# A nanobody on the surface of zebrafish WDR83

Let's begin with the surface our nanobody covered on zebrafish WD repeat domain-containing protein 83, or WDR83. It was a patch of loops and strands, with acidic and basic side chains set among hydrophobic ones. Every structure and binding outcome here came from a computer prediction, and none from a laboratory measurement.

The target sequence: MAFPQPRPQAPQLPQHLWRTVDCQQGAVRAVRFNADGNYLLTCGSDKSLKLWSVSRGTLLKTYSGHGYEVLDADGSYDNSQLCSCSSDKTVILWDVASGQVTRKLRGHAGKVNCVQFNEEATVMLSGSIDGTVRCWDTRSRRMEPIQILDESQDGISSLKVSEHELLTGSVDGRVRRYDLRMGQLQVDYIGSPITCVCFSRDGQCTLSSSLDSTVRLLDKSTGEMLGEYSGHVNKGYKLDCCLTDKDTHVLSCSEDGHVYYWDLVEGSLTLKLPVGKAVVQSLSFHPTEPRLLTSMEGRVQVWGAEPEDAAENES

The starting nanobody: QVQLVETGGGLVQPGGSLRLSCTASGFTFSTYWMNWVRQAPGKGLEWLSGISSGGSYTSYADSVKGRFTISRDNAKNTLYLQMNSLQPDDTAVYFCARSPDEWYLPEGYFDSWGQGTQVTVSS

Structure prediction before any mutation:
């Protein structure tokens, strides 16, 4: 027996409050980990984007330049750049260190709901209420998009990029997956306005949340529905969903002030995490650790799998 | 300047039908969710129906579900309400209203309103 046996592991779920941050940004419309999970971004209804240290809970920088609410943001893999999108119909590329606007990109006809870098940070992708996804070259001085995807019949609510694939969710009730390398499009009809989409960590499944208060897991290659998760409330808000760092559970925000956890395979509710008494609008799961961010009104909370300060708090 | 102008109201007998129109100007109509709201004599405002910017998603109050149909024509910047099986308690001023956000907000309110059009259902 030259090799150690794998240890049995129970799933560890972030259910213990580590930190509360009062962001002073009005409502926080989106909260996002950066690529390595050491920093977090907060998108404010006060028009600001802020960068914070996760471990220390301290504000590192404020980015001002949007004319209306910031609705989403993303950090580049190397921590050198940020992108953000807003109700002001623009996408902004920021230099992290200086806080300066590198580019302010116009062209969307309405508010921009979602934005993400591709893995190499050579492209930004944005989705708008105008029903288009626009692709922007980060290294070019061009102010025009290099590609416009206009297949959606209604607004784009969410997008995610993984390798050469783009996943989008639309108010038209469809989840669309573009193979950007081969120029192919696969469409999965959900039938209710999509509020959030994401890939599983192993890249084999897609997850979507919709206004019928249901989260659905689909096999990426076949479109077969593998799981359906309900019991939460999502009737009128663009709420986030995600998978845990090891693809063991499905999470969703809820209008009832909770984050819901379901076992991915069994579909049973595992945890109903009380966040507060208002809509939990956004969440983000750490890329590699059982750590969760939540936003509710102007408050962001960091949750861990074990009590961080349980001995110190004794309450 | 944002303008919303309702037309198509009038007198109709019980069981009858009317189609209301709301013509929009001063903003990009196709990027806003739109709504119909009514106010009966001596009563408060009652939300009736909403429609997404592309028209693919609609919602209705229970009081009108199955009888009223919301629609829009983005090429004409016009919102519609088809009202069937009208009854005397549908008598009200009907307003076209613009949502300030593409999603419903529980404490929210509409940021732009038309002047309204009178619908009267009586024999």
């Amino acid at each position: 027996m030259a090799f150690p046996q794998p240890r049995p592991q129970a799933p560890q779920l972030p259910q213990h409050l580590w930190r509360t941050v009062d962001c002073q940004q009005g409502a926080v419309r989106a909260v996002r980990f950066n690529a390595d999970g050491n920093y977090l971004l907060t998108c404010g209804s006060d028009k600001s984007l802020k960068l914070w240290s996760v471990s220390r809970g301290t504000l590192l920088k404020t980015y001002s330049g949007h004319g209306y609410e910031v609705l989403d943001a993303d950090g580049s893999y190397d921590n050198s750049q940020l992108c953000s999108c807003s109700s002001d119909k623009t996408v902004i590329l920021w230099d992290v260190a200086s806080g300066q606007v590198t580019r302010k990109l116009r062209g969307h006809a309405g508010k921009v709901n979602c934005v993400q870098f591709n893995e190499e940070a050579t492209v930004m992708l944005s989705g708008s209420i105008d029903g288009t996804v626009r692709c922007w070259d980060t290294r070019s001085r061009r102010m025009e998009p290099i590609q416009i995807l206009d297949e959606s019949q209604d607004g784009i609510s969410s997008l995610k990029v993984s390798e050469h694939e783009l996943l989008t969710g639309s108010v038209d009730g469809r989840v669309r997956r573009y193979d950007l390398r081969m120029g192919q499009l696969q469409v999965d009809y959900i039938g209710s306005p999509i509020t959030c989409v994401c890939f599983s960590r192993d890249g084999q499944c897609t997850l979507s949340s919709s206004l019928d208060s249901t989260v659905r897991l689909l096999d990426k290659s076949t479109g077969e529905m593998l799981g359906e998760y309900s019991g939460h409330v999502n009737k009128g808000y663009k709420l986030d969903c995600c998978l845990t760092d090891k693809d063991t559970h499905v999470l969703s925000c809820s209008e009832d002030g909770h984050v819901y956890y379901w076992d991915l395979v069994e579909g049973s509710l595992t945890l109903k995490l009380p966040v507060g008494k208002a809509v939990v609008q956004s969440l983000s799961f750490h890329p590699t650790e059982p750590r969760l961010l939540t936003s509710m009104e102007g408050r962001v909370q960091v949750w861990g799998a074990e009590p961080e300060d349980a001995a110190e708090n004794e309450s | 300047q944002v303008q919303l102008v309702e037309t198509g109201g009038g007198l109709v007998q019980p069981g009858g039908s009317l189609r209301l129109s709301c013509t929009a100007s001063g903003f990009t109509f196709s990027t806003y969710w739109m709504n119909w709201v009514r106010q009966a004599p001596g009563k408060g405002l009652e939300w009736l129906s909403g429609i997404s910017s592309g028209g693919s998603y609609t919602s209705y109050a229970d009081s009108v579900k199955g009888r009223f149909t919301i629609s829009r024509d983005n090429a004409k910047n016009t919102l519609y309400l088809q009202m069937n099986s009208l009854q005397p308690d549908d008598t009200a001023v009907y307003f076209c209203a613009r949502s300030p956000d593409e999603w419903y907000l529980p404490e929210g309110y509409f940021d732009s309103w038309g002047q309204g059009t009178q619908v009267t259902v009586s024999s």

I'll number residues sequentially along each chain, without an antibody scheme. The binder's first loop, CDR1, lay against target Ala109 and Ile129. CDR2 gathered around target Asp154, and CDR3 stretched from target Lys111 to Tyr237. Each design mutated the best binder so far, which I'll call the reference.

## CDR2, CDR3 and the edge of CDR1

The first design carried S56T, Y104A and L105M. Binder Ser56 had hydrogen-bonded to target Asp154, Tyr104 had shared a backbone hydrogen bond with target Gly236, and Leu105 had no stable contact. Predicted binding under these mutations was preserved, and the reference stayed. Thr56 added contacts with target Gln153 and the Val171 backbone, but the Gly236 bond disappeared, as did binder Glu102's salt bridge to target Lys111. Gains and losses may have cancelled.

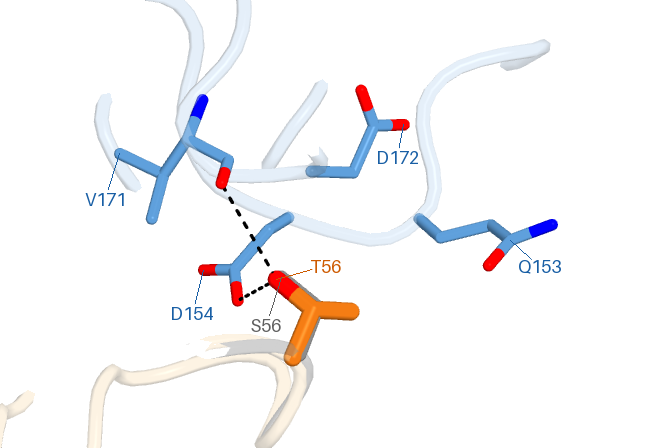
S56T beside target Gln153, Asp154, Val171 and Asp172, with the old side chain gray, the new one orange and target residues blue. Dashes in these pictures mark polar contacts in a single prediction; the text goes by what most predictions agree on, which may be fewer bonds.

Next came D101E, Y104E and S112Y. Binder Asp101 had paired with target Lys111, Tyr104 had bonded to target Gly236, and Ser112 had no regular partner. Given these mutations, the binder was expected to bind no differently. Glu101 paired with target Arg29 instead, but sat near the like charge of target Glu69. Glu104 kept the backbone bond, which evidently needed no aromatic ring.

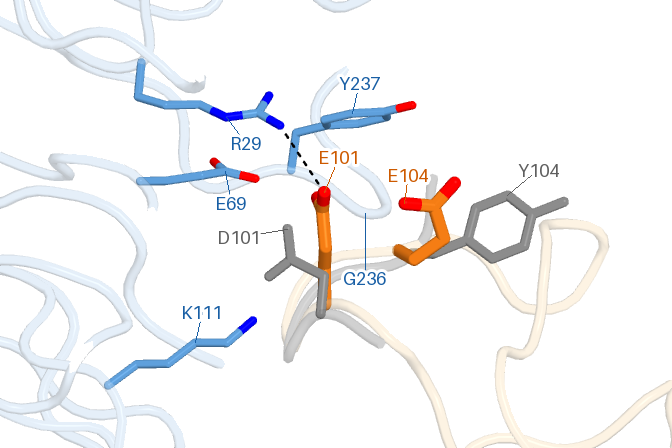
Y104E and D101E with target Arg29, Glu69, Lys111 and Gly236.

The third design combined T28I and E107Y. Binder Thr28 had grazed target Ala109, while Glu107 made no lasting contact. So here was the deal: predicted binding was about the same. Ile28 settled against Ala109, probably too small a contact to matter much.

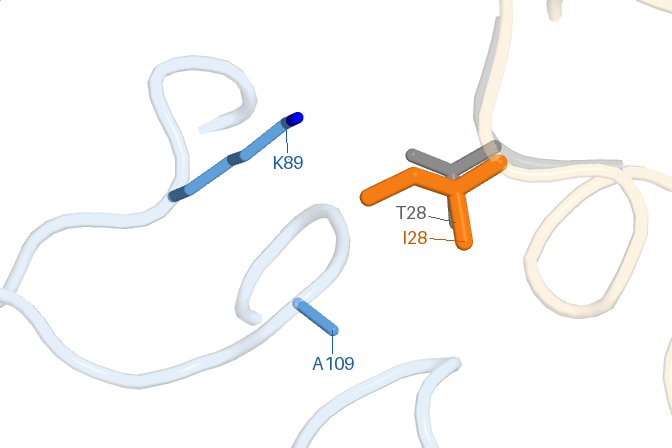
T28I near target Lys89 and Ala109.

D101Y and Y104E revisited the binder residues that had held target Lys111 and Gly236. Modelled binding under this pair was preserved, so the starting nanobody remained the reference. Tyr101 gave up the salt bridge and only brushed target Arg29 and Glu69, while Glu104 kept its backbone bond and leaned on target Tyr237. That bridge seemed dispensable, or at least replaceable.

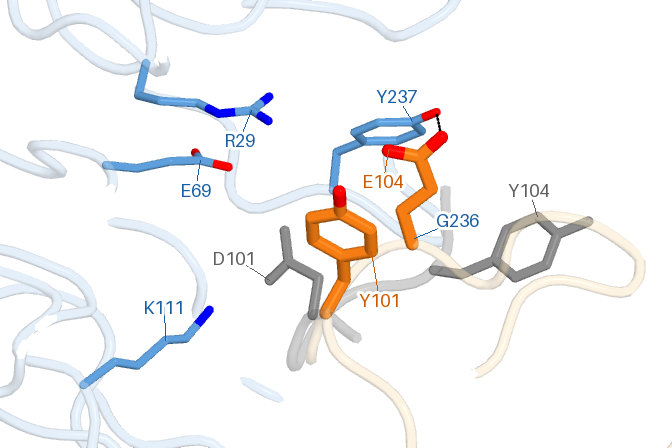
Y104E and D101Y with target Arg29, Glu69, Lys111 and Tyr237.

Then came S99L, Y104A, L105M and S112Y. Of the binder residues replaced, only Tyr104 had a steady contact, its bond to target Gly236. Given this set, the binder was predicted to bind better, and it became the reference. Yet Ala104 and Met105 merely skimmed the target, and Leu99 and Tyr112 found no consistent partner, so the contacts didn't explain the gain. S99L alone was new to our story, but it was never tested by itself.

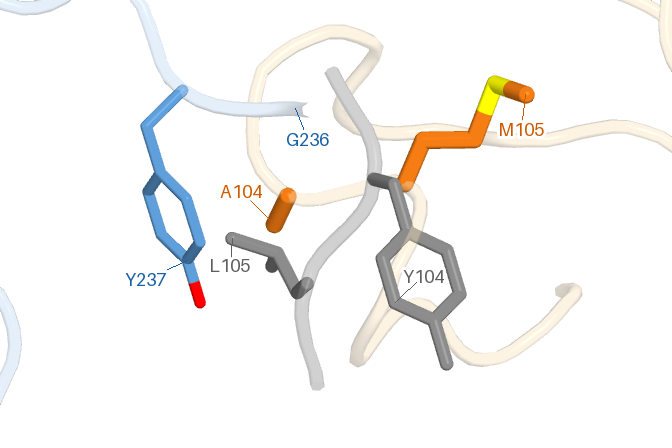
Y104A and L105M beside target Gly236 and Tyr237.

## The CDR2 turn at target Asp154

G54N changed a single binder glycine, whose backbone had hydrogen-bonded to target Asp154. Here was the deal with this variant: it was predicted to bind worse, and was dropped. Asn54 kept that bond and added one to the backbone of target Gln153. However, binder Thr31 and Ser53 came away from target Ile129, and binder Tyr57 from target Leu211. Perhaps fitting a side chain into this turn shifted the binder, trading hydrophobic packing for polar contacts.

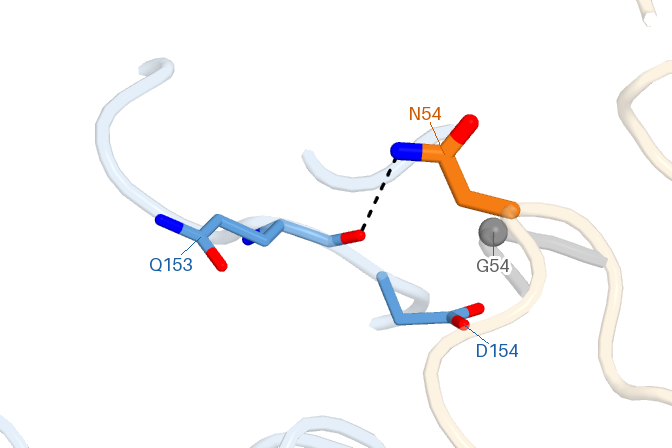
G54N against target Gln153 and Asp154.

## Across the three loops

The next design brought S30R, S59Y, A104E and P106A. Binder Ser30 and Ser59 had lacked steady contacts, Ala104 had grazed target Gly236 and Tyr237, and Pro106 had rested on Gly236. Computed binding under these mutations was improved, and all four were carried forward. Glu104 formed a salt bridge with target Arg29, Arg30 brushed target Ala109 and Asp130, and Tyr59 and Ala106 held nothing consistently. Elsewhere, binder Glu102 gained a hydrogen bond to target Asn113, and binder Trp103 and Met105 gained packing. Any of these might have contributed.

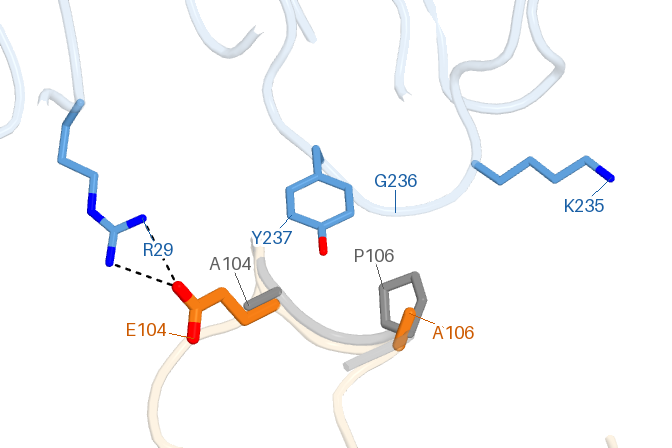
A104E and P106A with target Arg29, Lys235, Gly236 and Tyr237.

Now consider T31W, W33F, S53L, G54N and D101Y. Binder Thr31 had lain against target Ala109, Gly110 and Asp130, and Trp33 against target Val171. Ser53 had touched target Ile129 and, like Gly54, bonded to target Asp154, while Asp101 had paired with target Lys111. Given these mutations, the binder was expected to bind far worse, and the reference stayed. Its position on the target was too uncertain to read any contacts. Plausibly, larger side chains crowded places where small ones had fitted closely, though no one mutation could be blamed.

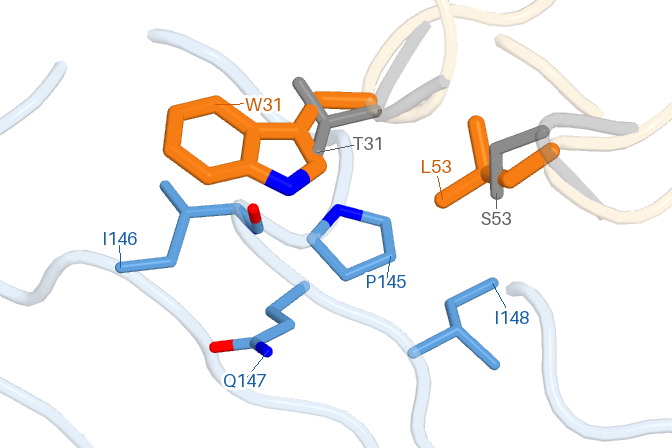
T31W and S53L near target Pro145, Ile146, Gln147 and Ile148, with the old binder laid onto the new pose.

Another design combined T28I, S56T, A106F, E107S and Y109T. Binder Thr28 had brushed target Ala109, Ser56 had contacted target Asp154 and Asp172, and Glu107 had by now hydrogen-bonded to target Tyr237. Binder Ala106 and Tyr109 had no regular partners. The deal here was slightly better predicted binding, and a new reference. Ser107 lost the Tyr237 bond, but Ile28, Thr56 and Phe106 added packing against target Ala109, Gln153 and Gly236, respectively. Binder Met105 also gained a backbone hydrogen bond with Gly236. Together these may have just outweighed the loss.

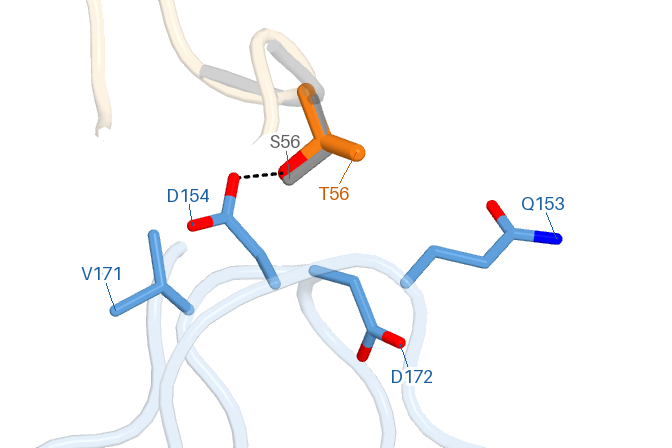
S56T with target Gln153, Asp154, Val171 and Asp172.

## The rim near target Ala109

I28E and T109S replaced binder Ile28, which had rested on target Ala109, and binder Thr109, which had no stable contact. Predicted binding under this pair was preserved, leaving the reference unchanged. Glu28 hardly reached Ala109 and Ser109 remained unengaged, suggesting that packing at this rim counted for little.

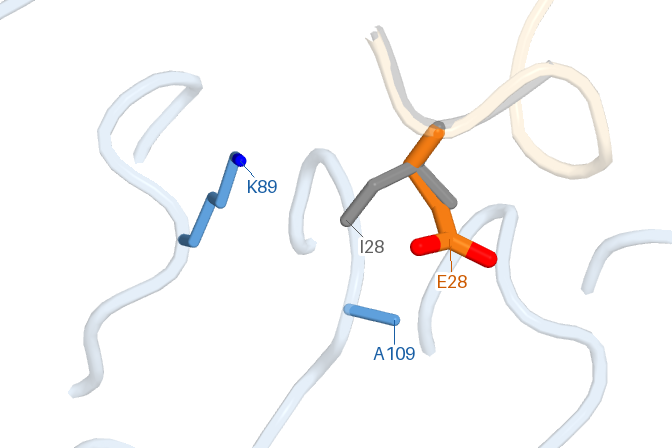
I28E near target Lys89 and Ala109.

I28T and T109Y returned those same binder residues, one touching target Ala109 and one unengaged, to their starting identities. Given these reversions, the binder was expected to bind no differently, and the reference stood. Thr28 made only glancing contact, and Tyr109 nothing steady. The earlier slight gain therefore more likely lay among S56T, A106F and E107S.

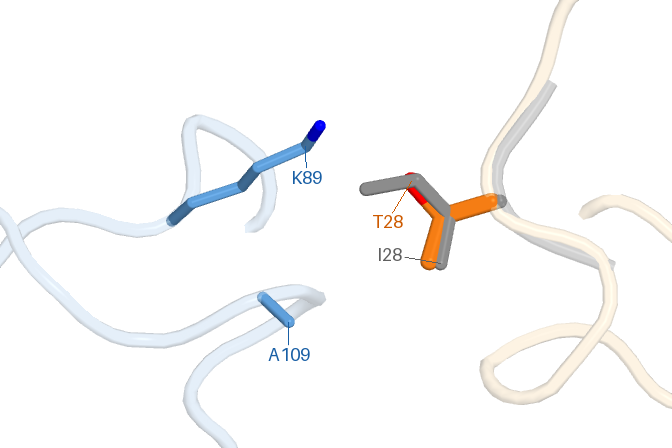
I28T beside target Lys89 and Ala109.

## CDR3 around target Tyr237

Now take W33L, S53V and W103H. Binder Trp33 had touched target Val171, and Ser53 target Ile129 and Asp154. Binder Trp103 had nestled among target Ser157, Val171, Leu211, Tyr237 and Lys238. So here was the deal: this variant was predicted to bind far worse, and was discarded. Leu33 lost its contact, while Val53 stayed on Ile129 and bonded to Asp154 through its backbone. His103 hydrogen-bonded to target Arg29 but kept only Tyr237 of the tryptophan's partners, and the salt bridges to target Lys111 vanished. Losing two broad aromatic surfaces was a likely cause, though the mutations weren't separated.

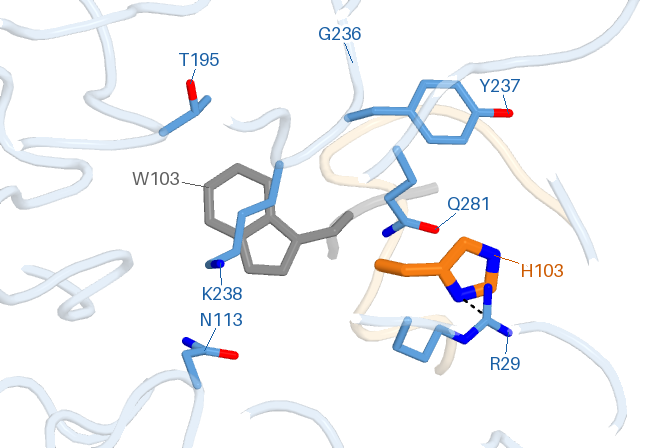
W103H among target Arg29, Thr195, Tyr237 and Lys238.

Then came I28T, E104A and T109S. Binder Ile28 had sat against target Ala109, Glu104 had paired with target Arg29 and leaned on Tyr237, and Thr109 had no steady partner. Modelled binding under these mutations was preserved, and the reference stayed. Ala104 lost the salt bridge and only skimmed target Gly236 and Tyr237, while Thr28 loosened its contact. That bridge, attractive as it looked, was apparently not essential here.

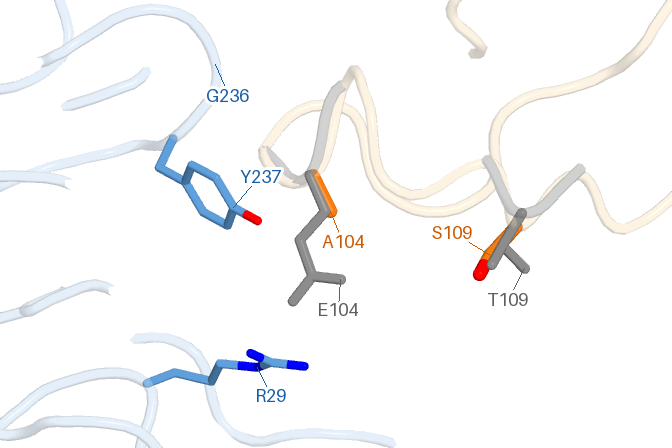
E104A and T109S with target Arg29, Gly236 and Tyr237.

T56E, W103Q and F106Y followed. Binder Thr56 had bonded to target Asp154, Trp103 had spanned the target from Val171 to Lys238, and Phe106 had covered target Gly236. Given these mutations, the binder was predicted to bind worse, and they weren't kept. Glu56 retained its packing and backbone bond but lost the side-chain bond to Asp154, and Tyr106 just grazed target Lys235. Gln103 hydrogen-bonded to target Gln281 and the Lys238 backbone, but left Ser157, Val171 and Leu211. Binder Glu104's salt bridge and Met105's backbone bond also went. Polar bonds probably couldn't replace tryptophan's packing, and a glutamate beside target Asp154 and Asp172 may have been repelled.

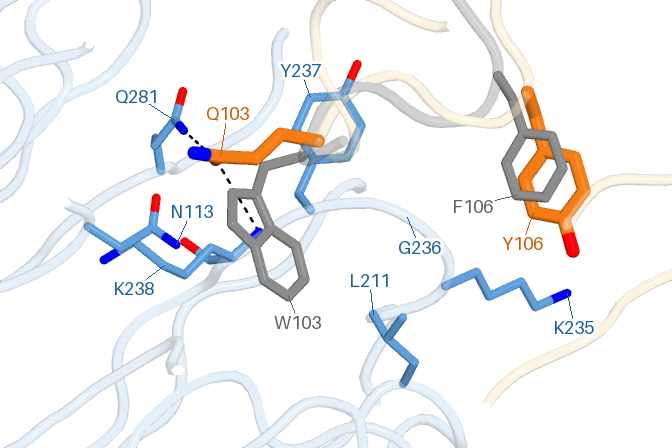
W103Q and F106Y with target Leu211, Lys235, Lys238 and Gln281.

## The whole interface

The best design was the reference established by T28I, S56T, A106F, E107S and Y109T, and its predicted binding was far better than the starting nanobody's. Relative to the start, it carried T28I, S30R, S56T, S59Y, S99L, Y104E, L105M, P106F, E107S, Y109T and S112Y, and its interface was modelled with confidence.

Its sequence: QVQLVETGGGLVQPGGSLRLSCTASGFIFRTYWMNWVRQAPGKGLEWLSGISSGGTYTYYADSVKGRFTISRDNAKNTLYLQMNSLQPDDTAVYFCARLPDEWEMFSGTFDYWGQGTQVTVSS

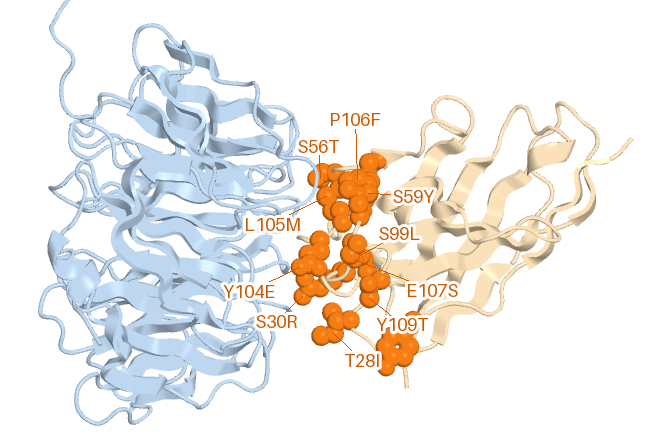
The final complex, with the target pale blue, the binder pale orange and side chains that differ from the start as orange spheres.

So what did this target want? The predictions favored keeping binder Trp103 and Trp33 on the hydrophobic surface around target Val171, with binder Tyr57 on target Pro193 and Leu211. They favored a compact binder turn around target Asp154: Ser52, Ser53, Gly54, Gly55, and serine or threonine at 56. The best design also kept a small Thr31, offered acidic residues at 101 and 102 to target Lys111, and laid Met105 and Phe106 over target Gly236.

Binder positions 28, 101, 104 and 109 tolerated varied side chains. The predictions argued against asparagine at 54 and, from combined mutations only, against bulk at 31 and 53, an acid at 56, and smaller replacements for either tryptophan. Above all, they favored preserving close packing over adding hydrogen bonds at its expense.